The target is protein FAM72A from Lophotrochozoa, possibly just one domain of it.

Target sequence: MPEKDVLPTFENKRVVELTCKFCGNVVCDRGMKAILLADAAVELYSTDLPPADSVALINASYQTEKCKCRIKDIACLGCGNVVGYTVVQPCRLCLESCNNGHFWMFLSQGVDAMDRVDHTGTSILLWGQLQLEEARLREKRSDFSLECCR

Starting minibinder: SVRSLIRRLFSSEDVVSGEPSEAEFRRLAELALRIANGEEVSEEELREYKELAKKYPIAVFNLN

In silico complex, binder last:
Amino acid sequence: MPEKDVLPTFENKRVVELTCKFCGNVVCDRGMKAILLADAAVELYSTDLPPADSVALINASYQTEKCKCRIKDIACLGCGNVVGYTVVQPCRLCLESCNNGHFWMFLSQGVDAMDRVDHTGTSILLWGQLQLEEARLREKRSDFSLECCR
Amino acid sequence: SVRSLIRRLFSSEDVVSGEPSEAEFRRLAELALRIANGEEVSEEELREYKELAKKYPIAVFNLN
Repeated sequence: MPEKDVLPTFENKRVVELTCKFCGNVVCDRGMKAILLADAAVELYSTDLPPADSVALINASYQTEKCKCRIKDIACLGCGNVVGYTVVQPCRLCLESCNNGHFWMFLSQGVDAMDRVDHTGTSILLWGQLQLEEARLREKRSDFSLECCR
Repeated sequence: SVRSLIRRLFSSEDVVSGEPSEAEFRRLAELALRIANGEEVSEEELREYKELAKKYPIAVFNLN
């Protein structure tokens, strides 16, 4: 099982920006290319955090019959087209078995992907750099929160 | 359409019985990665993959 090997190799994966194929709006700024195990021909991009104010979830959720996972479609707020889906309630097995822990998915039929560059504008941004940047931002939020709570 | 594609991925007419199992998931991941990497799989292995795929429709792996 390559589960552990995949996690350490995340740091070298490129971060992609995803834009809606239909209107060009940015729908996700931290995508990772992935495959759907059930259909390896499906090209998609996953992300670990809910996209910000660029997408909306379509209220009507639905459940897969086989594994009891609950899913909602993701629509681009710029044009209303569906561009992906999110697993709002994964079953235990699927939660434990997805090797990257990402439950927000965008399909290549609805988005274009472009490698992001780092803060200098000259180097490709990697997930290892993104995780460090998020930890730095979380540290700043913690300092602010501790100040308010004390 | 993208919506139609998503519905086809998660709307199956085939009912798969049985409990989820870690062994089945590991086997599915092995076969899917071999197929995605262009590796040769036997007709029996492809049949096995297709049956397993019906049971685990949402699982996602990152590519190398």

All structures and binding effects here are model predictions, so experiments might tell a different story.

## Mutant 1: Ala32Gly

Ala32, in the binder's second helix, rested against the target's Leu37. Replacing it with glycine was predicted to be deleterious, and the starting design remained the current lead.

The mutant could not be placed on the target with confidence. Glycine removes a methyl group from a hydrophobic contact and makes a helix more flexible, and either could explain the loss.

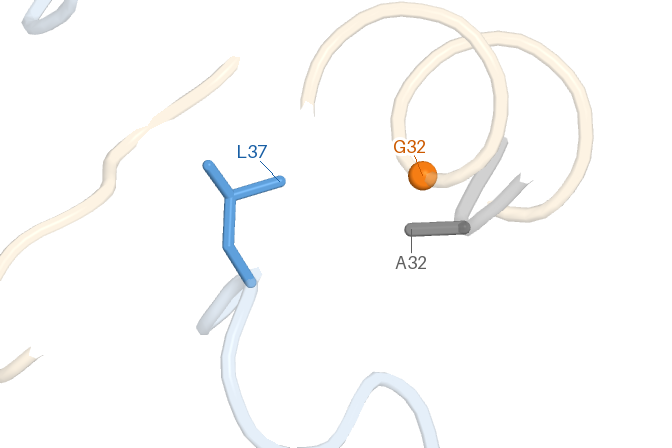
Ala32Gly beside the target's Leu37, with the old side chain in gray, the new one in orange and target residues in blue. In every panel, a dashed line is a polar contact in that particular model; only those that persist from model to model count as bonds in the text.

## Mutant 2: Phe61Gln and Asn64Tyr

Phe61, in the binder's short strand, paired its backbone with the target's Ile35 and laid its ring against Leu37 and Asn99. Asn64, the binder's last residue, made a backbone hydrogen bond to the target's Lys13. Together, the replacements were predicted to be harmful.

No reliable binding arrangement emerged. Polar glutamine may be a poor cover for Leu37, although the tyrosine could also have been responsible.

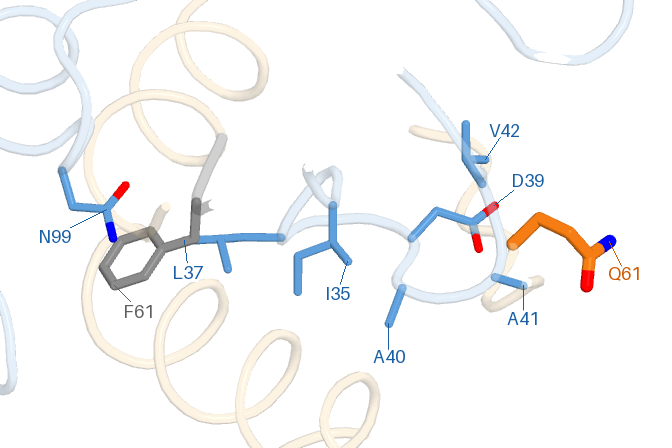
Phe61Gln, overlaid on the earlier pose, near the target's Ile35, Leu37 and Asn99.

## Mutant 3: Leu63Trp

Just past the strand, the binder's Leu63 touched the target's Ile35 and made a backbone hydrogen bond to Lys13. Tryptophan here was predicted to be neutral, leaving the current lead unchanged.

It kept the Ile35 contact but lost the hydrogen bond. A position so near the chain's end probably has room for a large ring without gaining much from it.

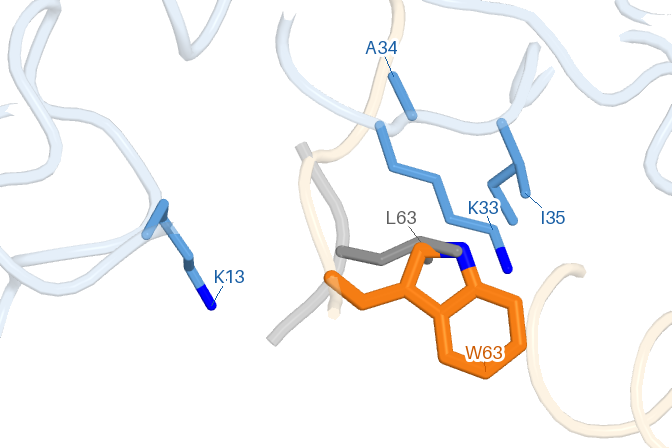
Leu63Trp with the target's Lys13, Lys33, Ala34 and Ile35.

## Mutant 4: Tyr49Phe

From the binder's third helix, Tyr49 hydrogen-bonded to the backbone of the target loop running from Leu37 to Ala40. The change to phenylalanine was predicted to be severely damaging, and it was dropped.

The modelled complex became uncertain. Since phenylalanine lacks only tyrosine's hydroxyl, that group likely anchors the binder by satisfying the loop's polar backbone atoms.

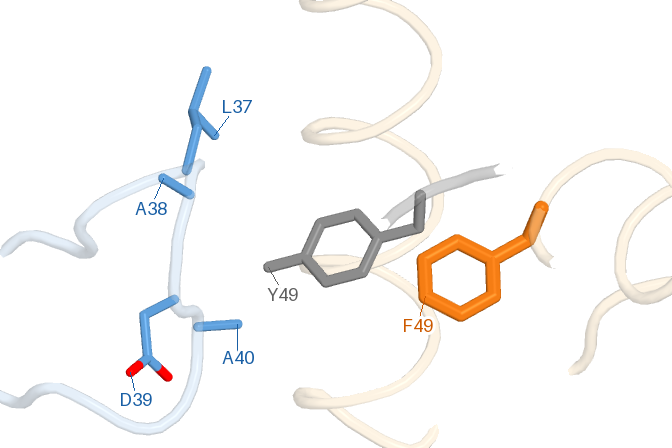
Tyr49Phe, overlaid on the earlier pose, beside the target's Leu37, Ala38, Asp39 and Ala40.

## Mutant 5: Val60Arg

Val60 sat in the binder's strand, against the target's Met105. Arginine proved deleterious in the prediction, so valine stayed.

There was no dependable pose to inspect. Valine suits both a strand and a greasy surface, whereas a long, charged side chain is probably costly to bury here.

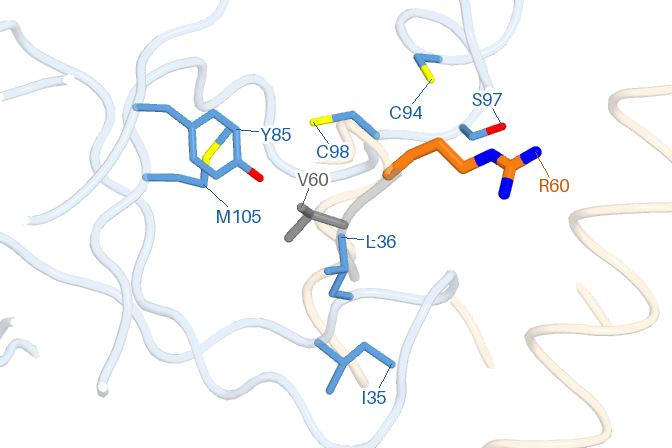
Val60Arg among target residues including Leu36, Tyr85 and Met105.

## Mutant 6: Arg3Pro, Tyr49Phe and Phe61Trp

Arg3, in the binder's first helix, leaned on the target's Val82. Tyr49 held the Leu37 loop, and Phe61 lay against Leu37 and Asn99. This combination was predicted to be very harmful and was set aside.

Its position on the target was unresolved. Tyr49Phe had caused a large predicted loss by itself, so this result says little about the proline or the tryptophan.

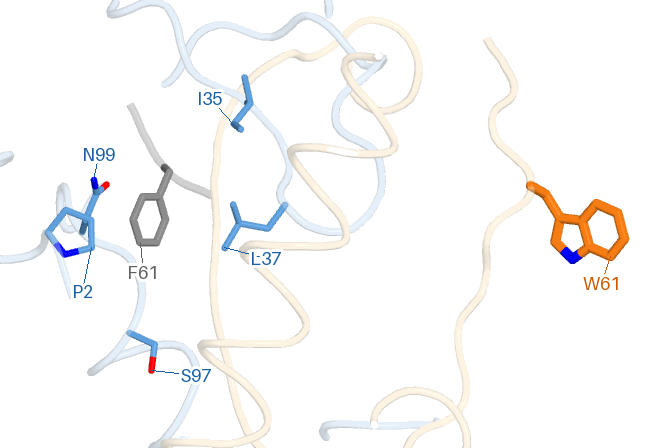
Phe61Trp, overlaid on the earlier pose, near the target's Ile35, Leu37 and Asn99.

## Mutant 7: Pro20Phe

Pro20, in the loop between the binder's first two helices, contacted the target's Leu93. Phenylalanine was predicted to be strongly deleterious and was not kept.

No convincing complex was found. Proline's rigid ring may set the shape of this loop, or the site may simply be too tight for a larger residue.

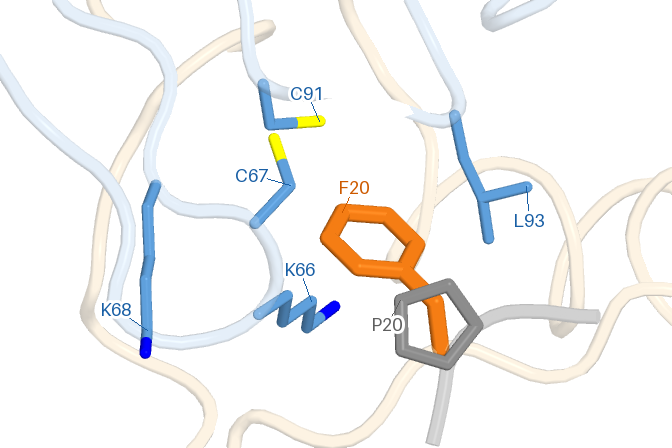
Pro20Phe near the target's Lys66, Cys67 and Leu93.

## Mutant 8: Arg3Met, Pro20Leu and Leu28Val

The binder's Arg3 touched the target's Val82, Pro20 touched Leu93, and Leu28 reached from the second helix to Leu37. Replacing all three was predicted to be highly damaging, and the current lead stood.

Again the placement was unreliable. A second loss without Pro20 fits a structural role for that proline, but the shorter side chain at position 28 or the lost charge at position 3 could also have contributed.

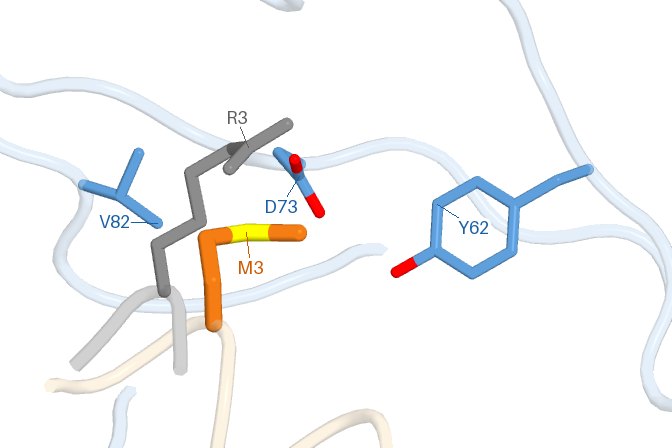
Arg3Met with the target's Tyr62, Asp73 and Val82.

## Mutant 9: Tyr56Phe

Tyr56, in the loop leading into the binder's strand, lay against the target's Leu93. Removing its hydroxyl was predicted to be strongly beneficial, and this mutant became the current lead.

Phe56 contacted the target's Ser97 instead, and the binder's strand resettled. Val60 traded Met105 for Leu44, Asn62 gained hydrogen bonds to the backbone of the target's Met32 and Lys33, and Leu63 lost its bond to Lys13. Unlike Tyr49, Tyr56 had made no hydrogen bond to the target, so shedding an unpaired polar group may have let the region seat better.

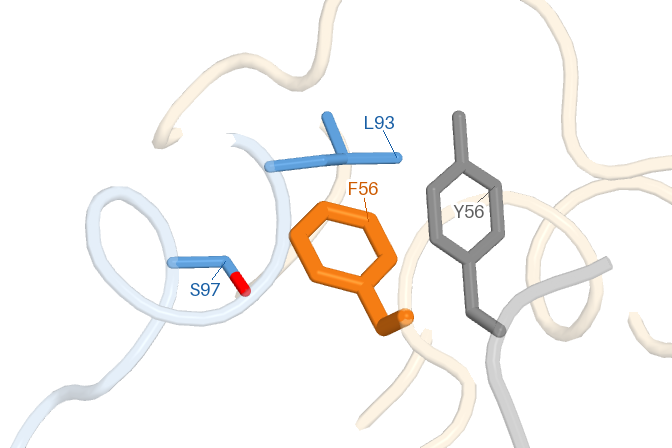
Tyr56Phe beside the target's Leu93 and Ser97.

## Mutant 10: Glu19Gln, Ala36Leu and Ala53Met

The binder's loop residue Glu19 formed a salt bridge with the target's Arg92, while also lying near the like-charged Glu96. Ala36, in the second helix, touched the target's Ile35, and Ala53, in the third, touched Ala38. The trio was predicted to be severely harmful and went no further.

The mutant had no trustworthy pose. Glutamine cannot form a salt bridge, and larger side chains may crowd the two alanine sites, but these effects could not be separated.

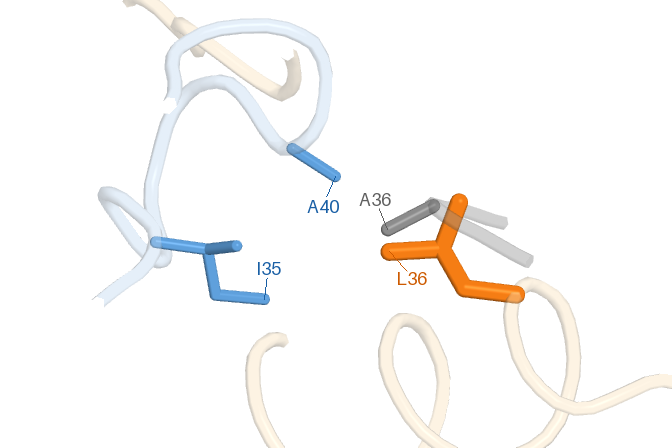
Ala36Leu, overlaid on the earlier pose, with the target's Ile35 and Ala40.

## Mutant 11: Val2Gly

At the start of the binder's first helix, Val2 nestled among the target's Val82, Val83, Leu107 and Gln109. Glycine was predicted to be damaging, and the current lead held.

Gly2 made no lasting contact, and farther away the binder's Asn62 lost its hydrogen bond to the target's Met32. This mostly nonpolar patch appears to need a side chain to fill it.

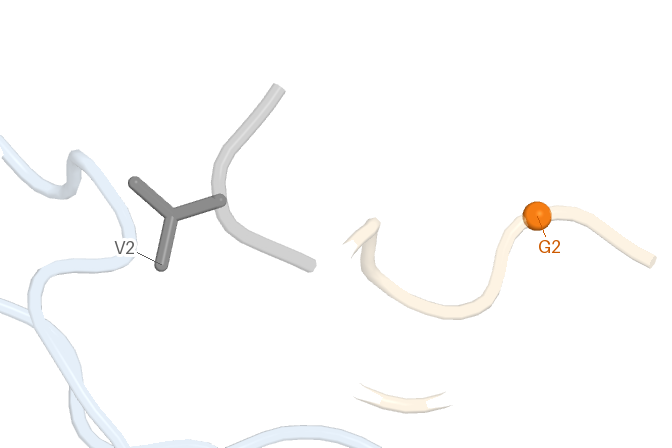
Val2Gly, with the earlier binder overlaid on the new pose and no target residue near enough to draw.

## Mutant 12: Val2Ile, Phe56Tyr and Leu63Ala

In the current lead, Val2 filled the patch around the target's Val82 and Phe56 touched Ser97. Leu63 paired its backbone with the target's Lys33 and packed against Lys33 and Ala34. The prediction for this set was strongly deleterious, so none of it carried over.

The binder shifted on the target. Ile2 contacted the target's Phe22, Val82 and Gln109, but Tyr56 found no stable partner and Ala63 only grazed Lys13. The binder's Arg3, Val16 and Val60 also lost contacts. Undoing Tyr56Phe probably contributed, as may the loss of packing at position 63.

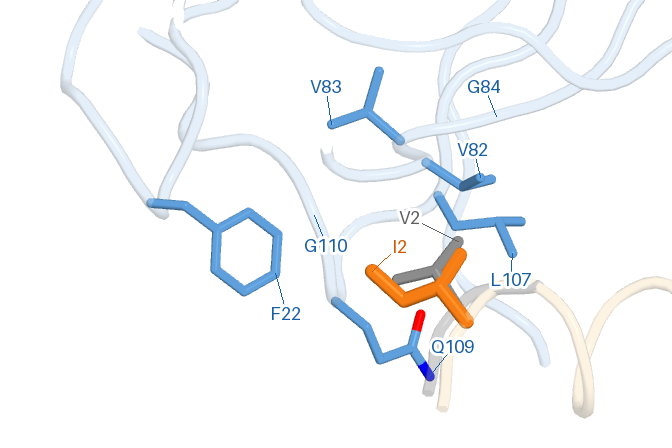
Val2Ile among target residues including Phe22, Val82 and Gln109.

## Mutant 13: Val60Glu

The binder's Val60 now sat against the target's Ala34, Leu36 and Leu44. Glutamate was predicted to be very harmful and was discarded.

No clear pose remained. With charges of both signs having fared poorly, the likely problem was burying any charge against this hydrophobic surface.

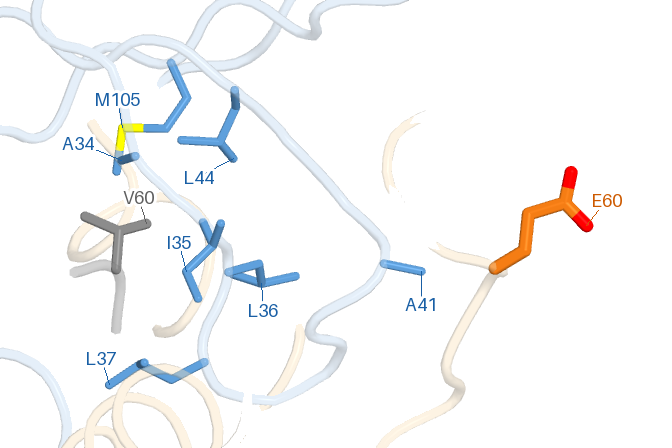
Val60Glu, overlaid on the earlier pose, near the target's Ala34, Leu36 and Leu44.

## Mutant 14: Ala32Gly, Ala53Ile and Leu63Phe

The binder's Ala32 and Ala53 touched the target's Leu37 and Ala38, respectively, while Leu63 ran alongside Lys33 and Ala34. Changing them together was predicted to be highly damaging, which left the current lead in place.

The complex could not be modelled with confidence. Ala32Gly had already been unfavorable alone, and isoleucine may have added crowding at position 53. The phenylalanine's role was unclear.

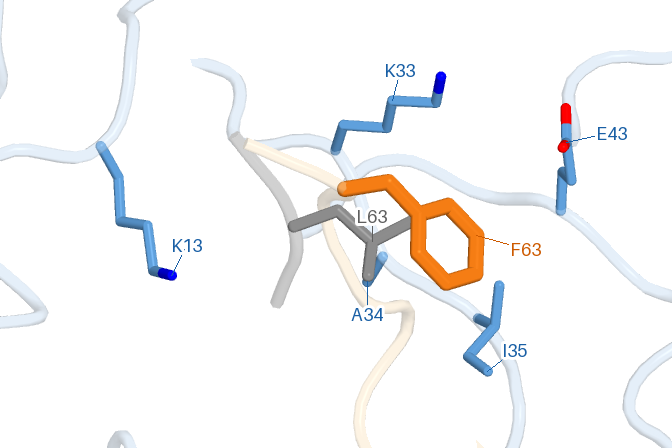
Leu63Phe, overlaid on the earlier pose, with the target's Lys33, Ala34 and Ile35.

## Mutant 15: Val2Ile and Asn62Pro

Val2 occupied the patch around the target's Val82. Asn62, in the binder's strand, packed against the target's Met32 and hydrogen-bonded to Ser46, Asn100 and the backbone of Met32 and Lys33. The pair was predicted to be advantageous, making this mutant the current lead.

Ile2 reached the target's Phe22 while keeping Val82, Val83 and Gln109, though not Leu107. Pro62 gave up the hydrogen bonds and rested on Lys13 and Met32. Elsewhere, the binder's Arg3 left Val82, and its Glu22 came near the target's Asp5. Fuller packing by isoleucine or stiffening by proline might explain the gain, but neither was tested alone.

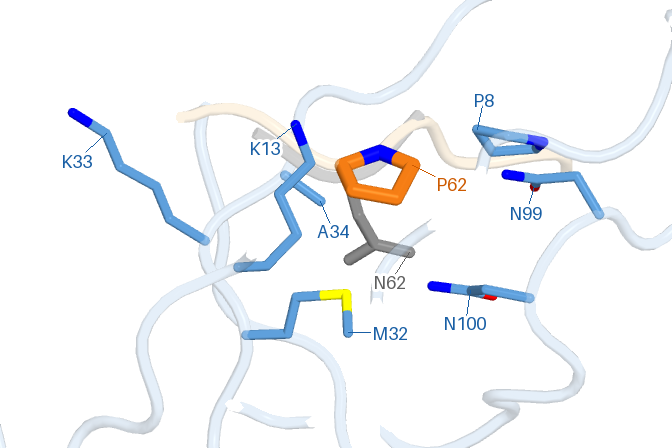
Asn62Pro near the target's Lys13, Met32, Lys33 and Asn100.

## Mutant 16: Glu22Lys, Ala29Val and Leu63Val

In the binder's second helix, Glu22 lay near the like-charged Asp5 of the target, and Ala29 just brushed Leu37. Leu63 paired with the target's Lys33 and packed along Lys33, Ala34 and Ile35. These replacements were predicted to be helpful, and all three entered the current lead.

Lys22 only skimmed the target's Glu3 and Lys4, Val29 made a fuller contact with Leu37, and Val63 kept leucine's interactions. The binder's Phe25 moved from the target's Asn99 to Ser97. Relief of charge repulsion, better cover for Leu37 and valine's preference for extended backbones are all plausible contributors.

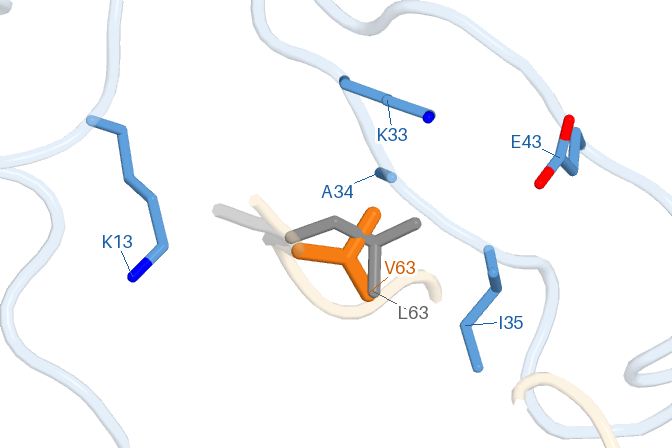
Leu63Val alongside the target's Lys33, Ala34 and Ile35.

## The resulting design

Mutant 16 was the best overall, carrying Val2Ile, Glu22Lys, Ala29Val, Tyr56Phe, Asn62Pro and Leu63Val. Its interface was modelled with confidence, and it was predicted to be a large improvement on the start.

Final sequence: SIRSLIRRLFSSEDVVSGEPSKAEFRRLVELALRIANGEEVSEEELREYKELAKKFPIAVFPVN

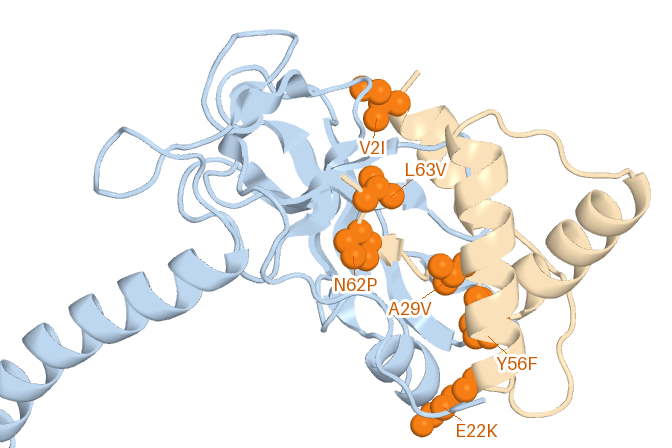
The final complex, with the target in pale blue, the binder in pale orange and side chains that differ from the start as orange spheres.

## What FAM72A wants from a binder

The predictions favor a binder that grips the target from Lys33 to Ala40. Binder positions 59, 61 and 63 supply backbone pairing, with valine at 60 facing the target's Ala34, Leu36 and Leu44. Nonpolar side chains at binder positions 25, 28, 29, 32 and 61 surround the target's Leu37, and the Tyr49 hydroxyl holds that loop's backbone.

A second patch, around the target's Val82, Tyr85 and Leu107, takes hydrophobic residues from the binder's first helix, with valine or isoleucine at position 2. The binder's Arg7 and Glu19 form modelled salt bridges to the target's Asp73 and Arg92, though neither was tested alone.

The predictions also favor phenylalanine over tyrosine at binder position 56, and keeping Pro20. They argue against glycine at 2 or 32, a charge at 60 and removal of the hydroxyl at 49. More tentatively, they favor small residues at 36 and 53 and no negative charge at 22.